# Nanobody variants against a EutN/CcmL family microcompartment protein

Target, a EutN/CcmL family microcompartment protein from Bacillota: MKIARVVGTVVCVQKEAALQGIKLMVMQPLDAALRADGPLYIAADGTGQAGRGDTVVVVHKGDAPLAFARDGVPVDASIIGIVDESSIQQLLMASAMEG

Starting nanobody (VHH), numbered sequentially along the chain: QVQLVESGGGLVQAGGSLRLSCAASGRTFNVVFVGWFRQAQGKEREFVATIIWSGDTTYYTNSVKGRFTISRDDATNTVYLQMNSLKPEDTAIYYCAALEVSDEITPQLAEQYNYWGQGTQVTVSS

The predicted pose of the binder on its target:
């Protein structure tokens, strides 16, 4: 489980094959202090509700939800939750204690 | 500032293969996609393939799917285009381009790419 910021969206040009309700987001990974922590990557929005500026919970490689298999779009990660910034420290503290 | 240096173009017989390379340098921390576009004589520049800078997400134009493979080498900051089963209609100048993050990006549109290489000629004879 990882925390990231949504910093952009990806729009494909293929009109006939529209994303079929699948949104692709550009992700800035974050460290425990909510600072940028690595290179940008692409995630599918498994919640259907994420937007630019949101802080989100992401699962990586192998955990991409089957809900995105309709178009077979290859994804490295999926957004599984949107977090309230007021609770982010508690989530990061809990994650660090597990590690 | 991102610099892109292309190599690998040339003359090849139909059915043959070429591998293009695009070495990226400079400030790449905002780069999201690096890809290839091509421009045949008398035609507009068209999208070929693109790959996310730090991952496995790729997009291809339909006419090259199954024949071309885009890949990336993290150790050398280099993006490759392996072109197999080449056809005379693949003849073009091939350009490497880099796209930086913004609010909304469309990696198949040439006008959204911020940095461009010099181009390398690929000629496929019949």
């Amino acid at each position: 489980m990882k925390i990231a910021r949504v910093v952009g969206t990806v729009v494909c040009v293929q009109k006939e094959a529209a994303l079929q309700g699948i949104k692709l987001m550009v992700m800035q990974p974050l460290d425990a202090a909510l600072r940028a922590d690595g290179p940008l990557y692409i995630a599918a929005d498994g919640t259907g509700q994420a937007g630019r500026g949101d802080t989100v919970v992401v699962v990586h490689k192998g955990d991409a939800p089957l809900a995105f298999a309709r178009d077979g779009v290859p994804v490295d990660a999926s957004i599984i939750g949107i977090v309230d910034e007021s609770s982010i420290q508690q989530l990061l503290m809990a994650s660090a204690m597990e590690g | 500032q991102v610099q892109l240096v292309e190599s690998g173009g040339g003359l090849v017989q139909a059915g043959g293969s070429l591998r293009l390379s695009c070495a990226a340098s400079g400030r790449t921390f905002n780069v999201v996609f690096v890809g290839w576009f091509r421009q045949a004589q008398g035609k507009e520049r068209e999208f070929v393939a693109t790959i996310i800078w730090s991952g496995d997400t790729t997009y291809y134009t339909n006419s090259v799917k199954g024949r071309f493979t885009i890949s990336r080498d993290d150790a050398t900051n280099t993006v490759y285009l392996q072109m197999n089963s080449l056809k005379p209609e693949d003849t073009a100048i091939y350009y490497c381009a880099a796209l930086e993050v913004s609010d909304e990006i469309t990696p198949q549109l040439a006008e959204q790419y911020n940095y461009w290489g010099q181009g390398t000629q690929v000629t496929v004879s019949s």

Nothing here is measured in a lab, and every structure and outcome is a computed prediction.

## 1. Position 52

Serine in place of Ile52, in the binder's CDR2, probably leaves it binding more tightly. Isoleucine packs against target Tyr41 and Ile42, whereas serine only grazes Ile42. The smaller side chain may let the loop resettle: binder Ser54 trades its contacts with target Pro39 and Leu40 for Tyr41, and binder Thr57 reaches Ile42. This variant becomes the template for further swaps.

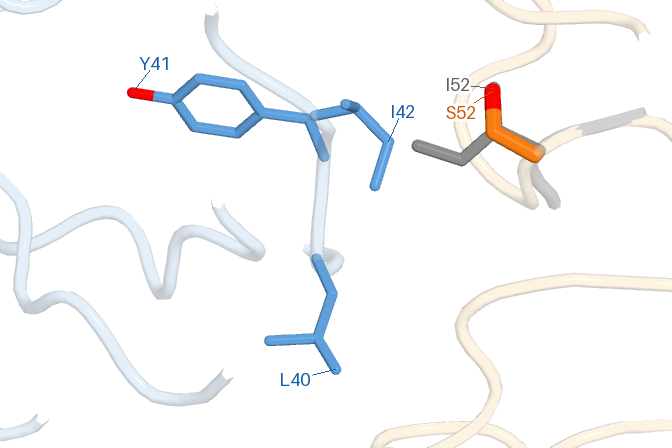
Serine in place of Ile52 beside target Leu40, Tyr41 and Ile42, with the old side chain gray, the new one orange and the target's residues blue. Throughout, dashed lines are the polar contacts of just the one model drawn; only those that persist from model to model count as bonds in the text.

## 2. Positions 57 and 59

Lysine in place of Thr57 with aspartate in place of Tyr59 is likely a large setback. In the template, Thr57 packs on target Ile42 and hydrogen-bonds to the Pro74 backbone, while Tyr59 brushes target Val10 and Leu24. The variant has no reliable pose. Two new charges may suit these nonpolar neighbors poorly, and neither swap is kept.

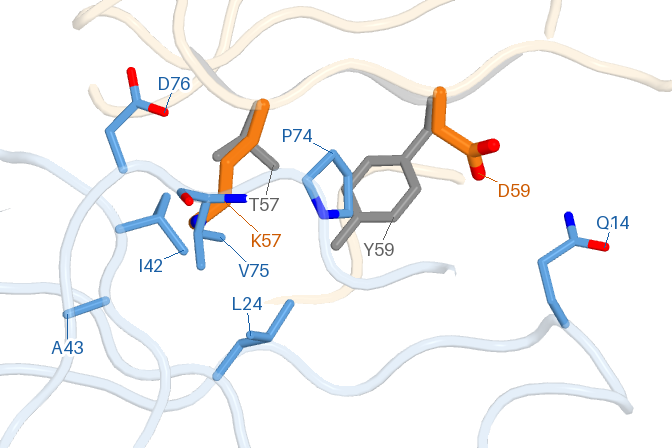
Lysine at 57 and aspartate at 59, laid onto the template's pose near target Leu24, Ile42 and Pro74.

## 3. Positions 29, 32 and 103

The binder with leucine in place of Phe29, serine in place of Val32 and asparagine in place of Asp103 is expected to bind more avidly than the template. In CDR3, Asn103 replaces a salt bridge to target Arg52 with a hydrogen bond, keeps the backbone pairing with target Thr9 and adds another bond to that residue. In CDR1, Leu29 stays peripheral, and Ser32 only skims target Val26 and Leu40, where valine packs.

Binder Ser54 also regains target Pro39 and Leu40, and binder Asp56 no longer sits close to the like charge of target Asp76. The credit cannot be divided here, and all three swaps enter the template.

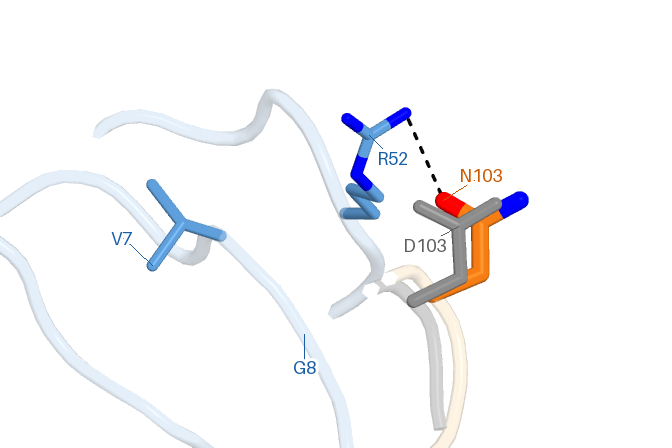
Asparagine in place of Asp103, with target Val7, Gly8 and Arg52.

## 4. Positions 56 and 59

With tryptophan in place of Asp56 and histidine in place of Tyr59, predicted affinity is severely compromised. The template's Asp56 lies against target Tyr41 and hydrogen-bonds to the Ile42 backbone, and its Tyr59 rests on target Cys12. No dependable pose emerges. Tryptophan may crowd CDR2, or histidine may cover Cys12 less well. The template stands.

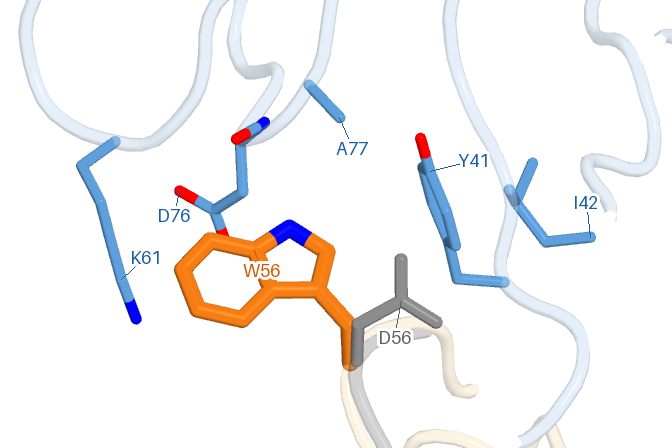
Tryptophan in place of Asp56, laid onto the template's pose near target Tyr41, Ile42 and Asp76.

## 5. Positions 104 and 106

With threonine in place of Glu104 and tryptophan in place of Thr106, affinity probably sinks far below the template's. Both original CDR3 residues pack on target Val11, and Thr106 also hydrogen-bonds to its backbone. The variant cannot be placed with confidence and is dropped. A large indole is plausibly a poor substitute for a small hydroxyl so close to the target's strand.

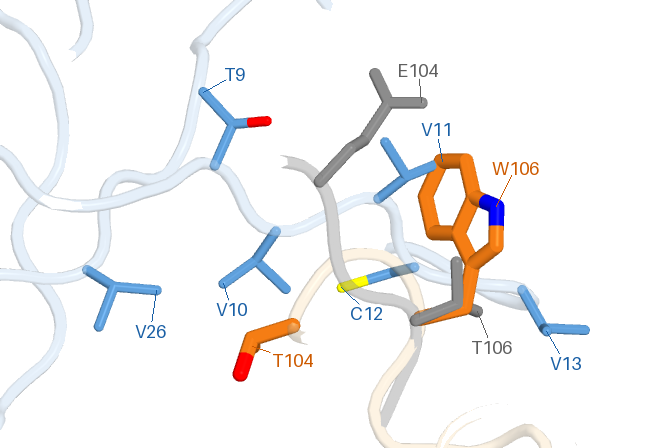
Threonine at 104 and tryptophan at 106, laid onto the template's pose along target Thr9 to Val13.

## 6. Positions 54, 102 and 107

Asparagine in place of Ser54, threonine in place of Ser102 and leucine in place of Pro107 probably leave the binder holding on far less tightly. Asn54 keeps most of serine's contacts but loses one hydrogen bond to the target's Leu40 backbone. Thr102 stays marginal, and Leu107 packs on target Val10 as proline does.

Elsewhere, binder Asp56 leaves target Tyr41 and Ile42 for the like-charged Asp76, and binder Ile105 loses target Val26. The harm may be spread across both loops, and the swaps are discarded.

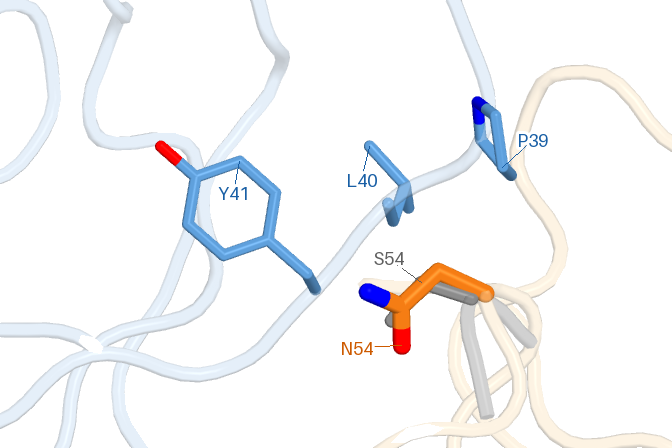
Asparagine in place of Ser54, with target Pro39, Leu40 and Tyr41.

## 7. Positions 29 and 33

Methionine in place of Leu29 with arginine in place of Phe33 is likely a major setback. In CDR1, Leu29 hardly reaches target Gln28 and Leu40, but Phe33 packs on target Ile42. The variant has no trustworthy pose and is set aside. Arginine is the likelier cause, since it puts a charge against a hydrophobic side chain, though the pair does not isolate it.

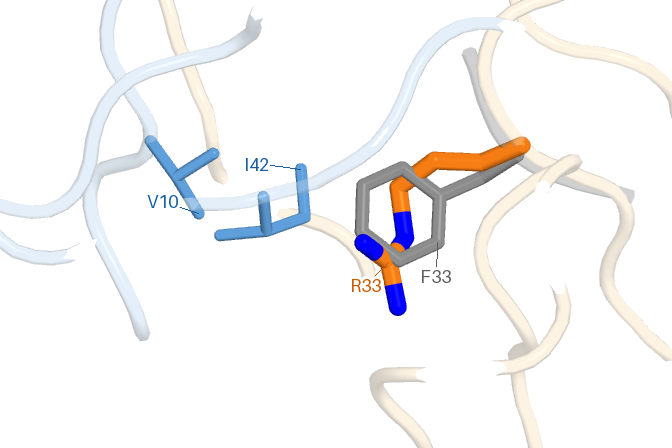
Arginine in place of Phe33, laid onto the template's pose beside target Val10 and Ile42.

## 8. Positions 102, 105 and 107

The binder with asparagine in place of Ser102, valine in place of Ile105 and arginine in place of Pro107 is expected to bind much less avidly. The template's Ile105 pairs its backbone with target Thr9 and Val11 and packs on Val10 and Val26. Pro107 also covers Val10, while Ser102 makes little contact.

The variant's pose is uncertain. Valine may fall short, and arginine brings charge and flexibility to a nonpolar contact. The template is unchanged.

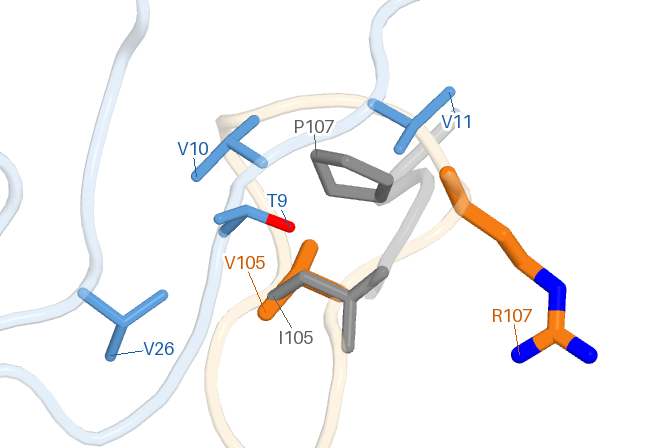
Valine at 105 and arginine at 107, with target Thr9, Val10, Val11 and Val26.

## 9. Positions 56, 59 and 102

With glutamate in place of Asp56, lysine in place of Tyr59 and arginine in place of Ser102, predicted affinity is badly compromised. No credible pose shows whether the template's contacts survive, either Asp56 with target Tyr41 and Ile42 or Tyr59 with target Cys12. Three long, charged side chains may be hard to accommodate on this largely uncharged surface. None is kept.

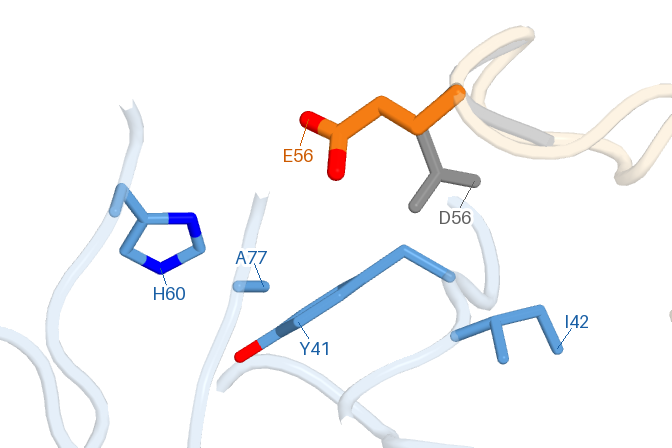
Glutamate in place of Asp56, laid onto the template's pose near target Tyr41, Ile42, His60 and Ala77.

## 10. Positions 104, 105 and 109

With methionine in place of Glu104, leucine in place of Ile105 and phenylalanine in place of Leu109, affinity probably falls far below the template's. The original residues pack on target Val11, on Val10 and Val26, and on Val13, respectively. All the replacements are hydrophobic, yet no convincing pose results, which suggests that shape matters along this stretch of CDR3. The template stays.

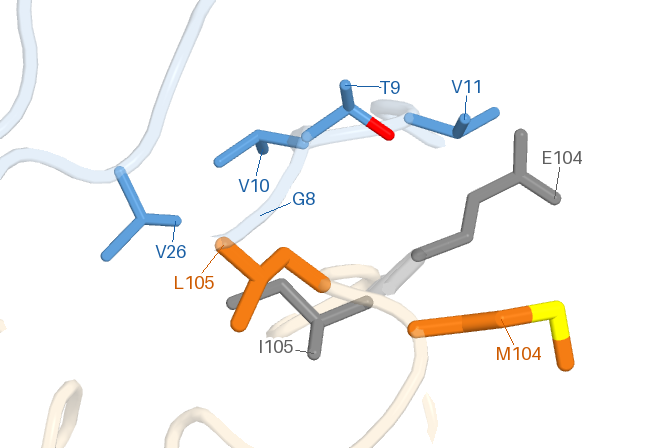
Methionine at 104 and leucine at 105, laid onto the template's pose beside target Gly8 to Val11 and Val26.

## 11. Position 32

Valine in place of Ser32, a return to the starting residue, probably leaves the binder binding less tightly. Valine restores packing on target Val26 and Leu40, which serine only skims. However, binder Trp53 and Ser54 both lose target Pro39, and Ser54 loses its backbone pairing with Leu40. The gain in CDR1 seems to come at CDR2's expense, so the template keeps serine.

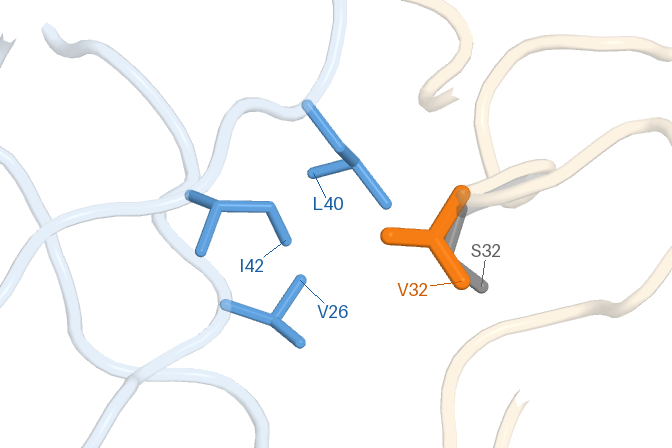
Valine in place of Ser32, with target Val26, Leu40 and Ile42.

## 12. Position 105

Methionine in place of Ile105 is likely a large setback. It preserves the backbone bonds to target Thr9 and Val11 and the packing on Val26, but exchanges Val10 for Gly8. Binder Phe33 picks up Val10, and binder Ser52 packs on target Ile42. These contacts do not explain so large a drop, although a flexible, unbranched chain may fit less snugly. Isoleucine stays.

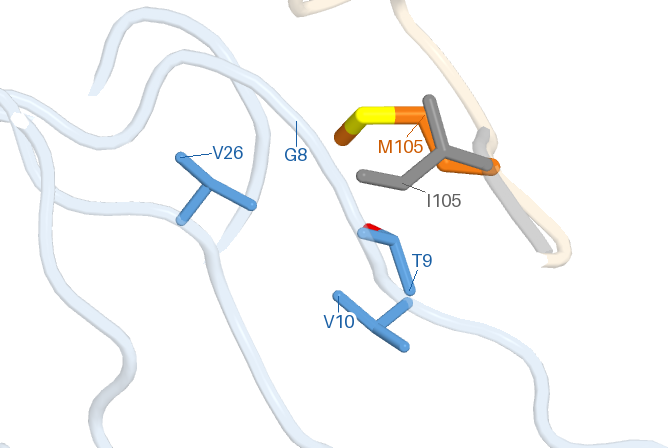
Methionine in place of Ile105, with target Gly8, Thr9, Val10 and Val26.

## 13. Positions 101 and 102

The binder with leucine in place of Val101 and lysine in place of Ser102 is expected to bind less avidly than the template. Leu101 packs on the same target residues as valine: Val7, Val26 and Leu40. Lys102 still brushes target Val7 and Gly8, but no longer Thr9. Such similar contacts leave the decline unexplained, and neither swap is carried forward.

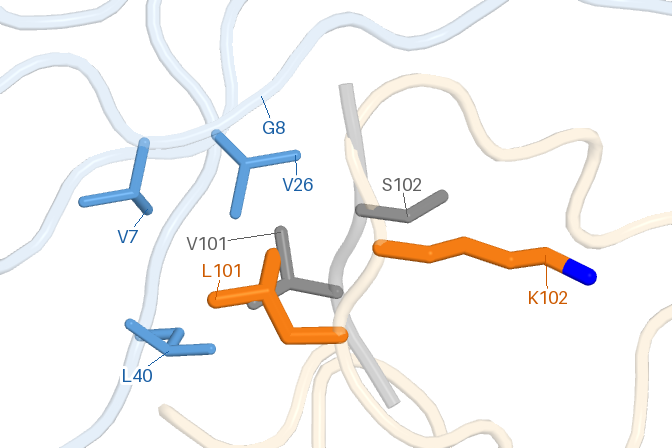
Leucine at 101 and lysine at 102, with target Val7, Gly8, Val26 and Leu40.

## 14. Position 107

With leucine in place of Pro107, predicted affinity is heavily compromised. Leucine still packs on target Val10, and binder Gln108 gains Cys12. But binder Thr106 loses its hydrogen bond to the target's Val11 backbone, and binder Trp53 and Tyr59 lose Pro39 and Cys12, respectively. Proline's ring probably holds CDR3 in shape, and it is retained. This swap alone could account for the result of variant 6.

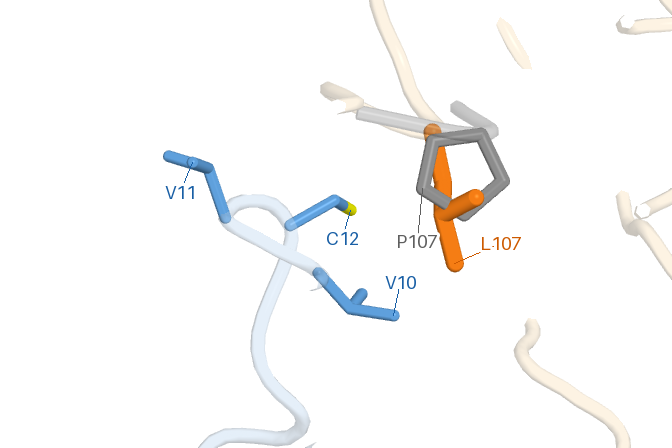
Leucine in place of Pro107, with target Val10, Val11 and Cys12.

## 15. Positions 33 and 59

With histidine in place of Phe33 and leucine in place of Tyr59, affinity probably drops far below the template's. The swaps remove the rings that rest on target Ile42 and Cys12, and the variant finds no reliable pose. Histidine is more polar than phenylalanine, and leucine lacks tyrosine's broad face, so either could be responsible. Both original residues remain.

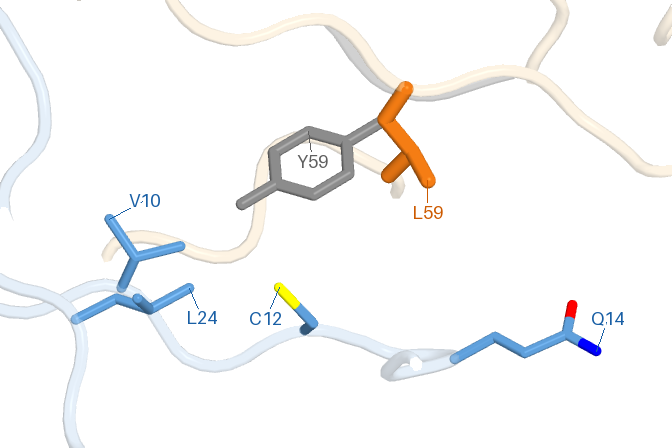
Leucine in place of Tyr59, laid onto the template's pose near target Val10, Cys12, Gln14 and Leu24.

## 16. Positions 103 and 106

Tyrosine in place of Asn103 and isoleucine in place of Thr106 probably leave the binder binding much less tightly. Tyr103 keeps the backbone bonds to target Thr9 and packs on Arg52, but no longer hydrogen-bonds to it. Ile106 packs on target Val11 but has no hydroxyl to offer its backbone. The two lost polar contacts plausibly explain the result, and the template stands.

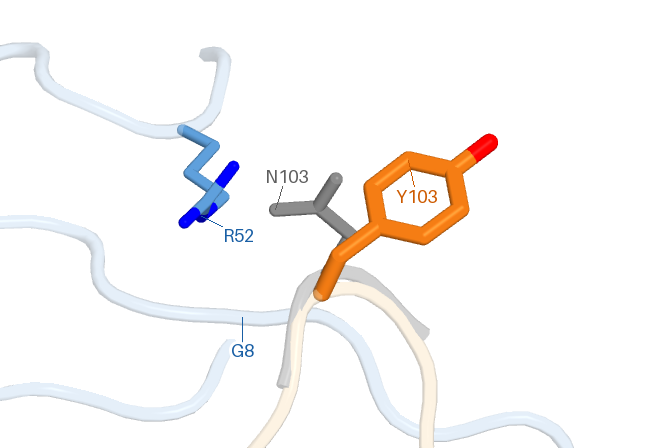
Tyrosine in place of Asn103, with target Gly8 and Arg52.

## 17. Positions 32 and 54

Valine in place of Ser32 with glycine in place of Ser54 is likely an improvement. Val32 again packs on target Val26 and Leu40. Gly54 gives up serine's packing on target Pro39 and Tyr41 and one hydrogen bond, but keeps the backbone pairing with Leu40. Binder Asp56 lets go of Tyr41 and Ile42.

Valine alone is unfavorable in variant 11, where that pairing breaks, so glycine makes the difference in this setting. It may give CDR2 the freedom to stay paired while valine packs. Both swaps enter the template.

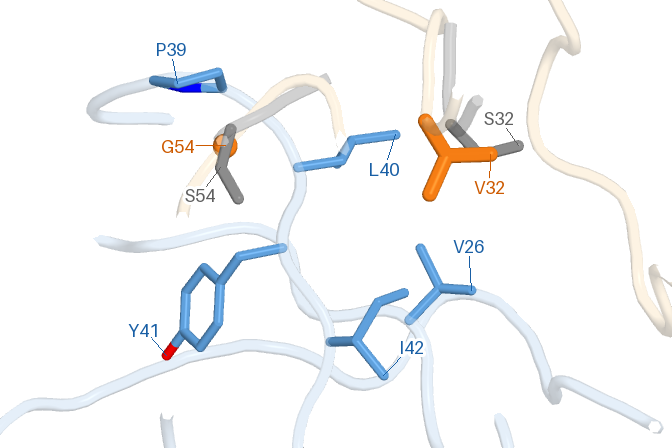
Valine at 32 and glycine at 54, with target Val26, Pro39, Leu40, Tyr41 and Ile42.

## 18. Position 56

The binder with asparagine in place of Asp56 is expected to bind about as avidly as the template. Asp56 now hydrogen-bonds through its backbone to target Asp76, which Asn56 only grazes. Either that bond matters little or removing a negative charge near Asp76 offsets its loss. The template keeps aspartate.

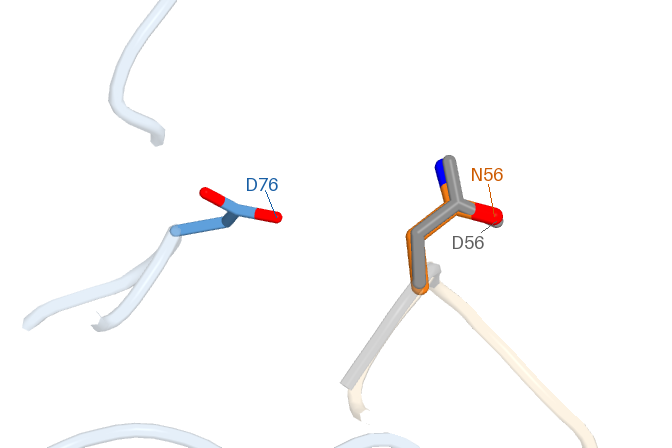
Asparagine in place of Asp56, with target Asp76.

## 19. Position 105

With glutamate in place of Ile105, predicted affinity is severely compromised, and no dependable pose remains. Isoleucine sits against target Val10 and Val26 while its backbone pairs with Thr9 and Val11. A carboxylate there would probably have to shed water without finding a partner charge. The swap is not adopted.

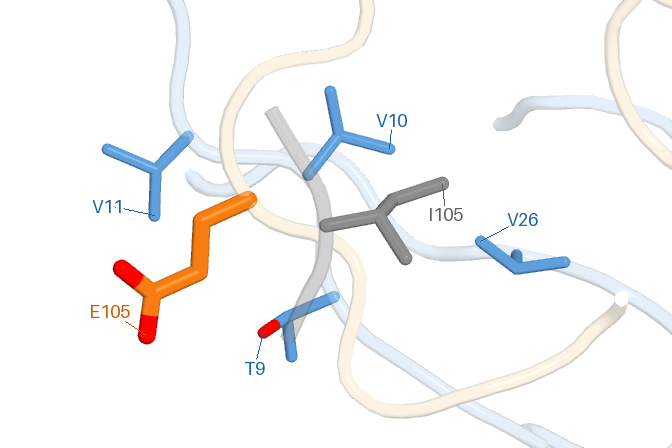
Glutamate in place of Ile105, laid onto the template's pose beside target Thr9, Val10, Val11 and Val26.

## The final design and what the target wants

The best design overall is variant 17: QVQLVESGGGLVQAGGSLRLSCAASGRTLNVVFVGWFRQAQGKEREFVATISWGGDTTYYTNSVKGRFTISRDDATNTVYLQMNSLKPEDTAIYYCAALEVSNEITPQLAEQYNYWGQGTQVTVSS

It differs from the start by Leu29, Ser52, Gly54 and Asn103, with position 32 back at valine. Its interface is modelled with confidence, and it is predicted to bind far better than the starting nanobody.

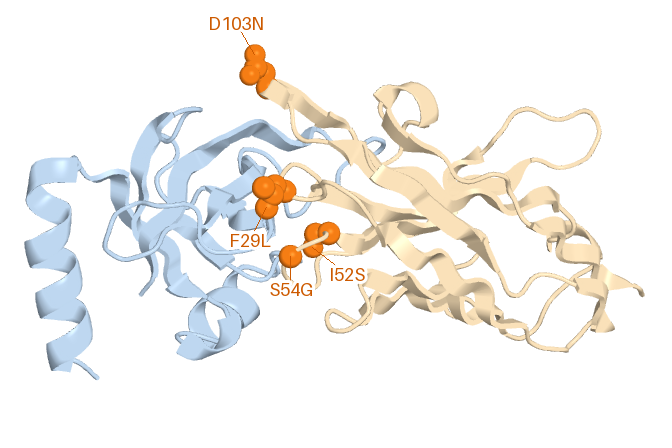
The whole final complex, with the target pale blue, the binder pale orange and the side chains that differ from the start as orange spheres.

The predictions favor a CDR3 that pairs its backbone with the target's strand at Thr9 and Val11 and covers the surrounding valines. The best-supported binder residues are Ile105, against target Val10 and Val26, and the rigid Pro107, against Val10. Even hydrophobic single swaps at these positions are costly. The predictions also lean toward small hydrogen-bonding side chains at 103 and 106, facing target Arg52 and the Val11 backbone, with no salt bridge required. Binder Val101, Glu104, Gln108 and Leu109 complete the packing from target Val7 to Val13.

In CDR2, the predictions favor small residues: serine at 52, and glycine at 54 when valine occupies 32, which preserves the backbone pairing with target Leu40. Position 56 accepts aspartate or asparagine. Binder Phe33 and Thr57 on target Ile42, and Tyr59 on Cys12, seem worth keeping, though they are only ever changed alongside other residues.

The swaps to avoid are those that put charge against the hydrophobic patch, replace a hydrogen-bonding side chain with bulk, or disturb the backbone pairing of either loop.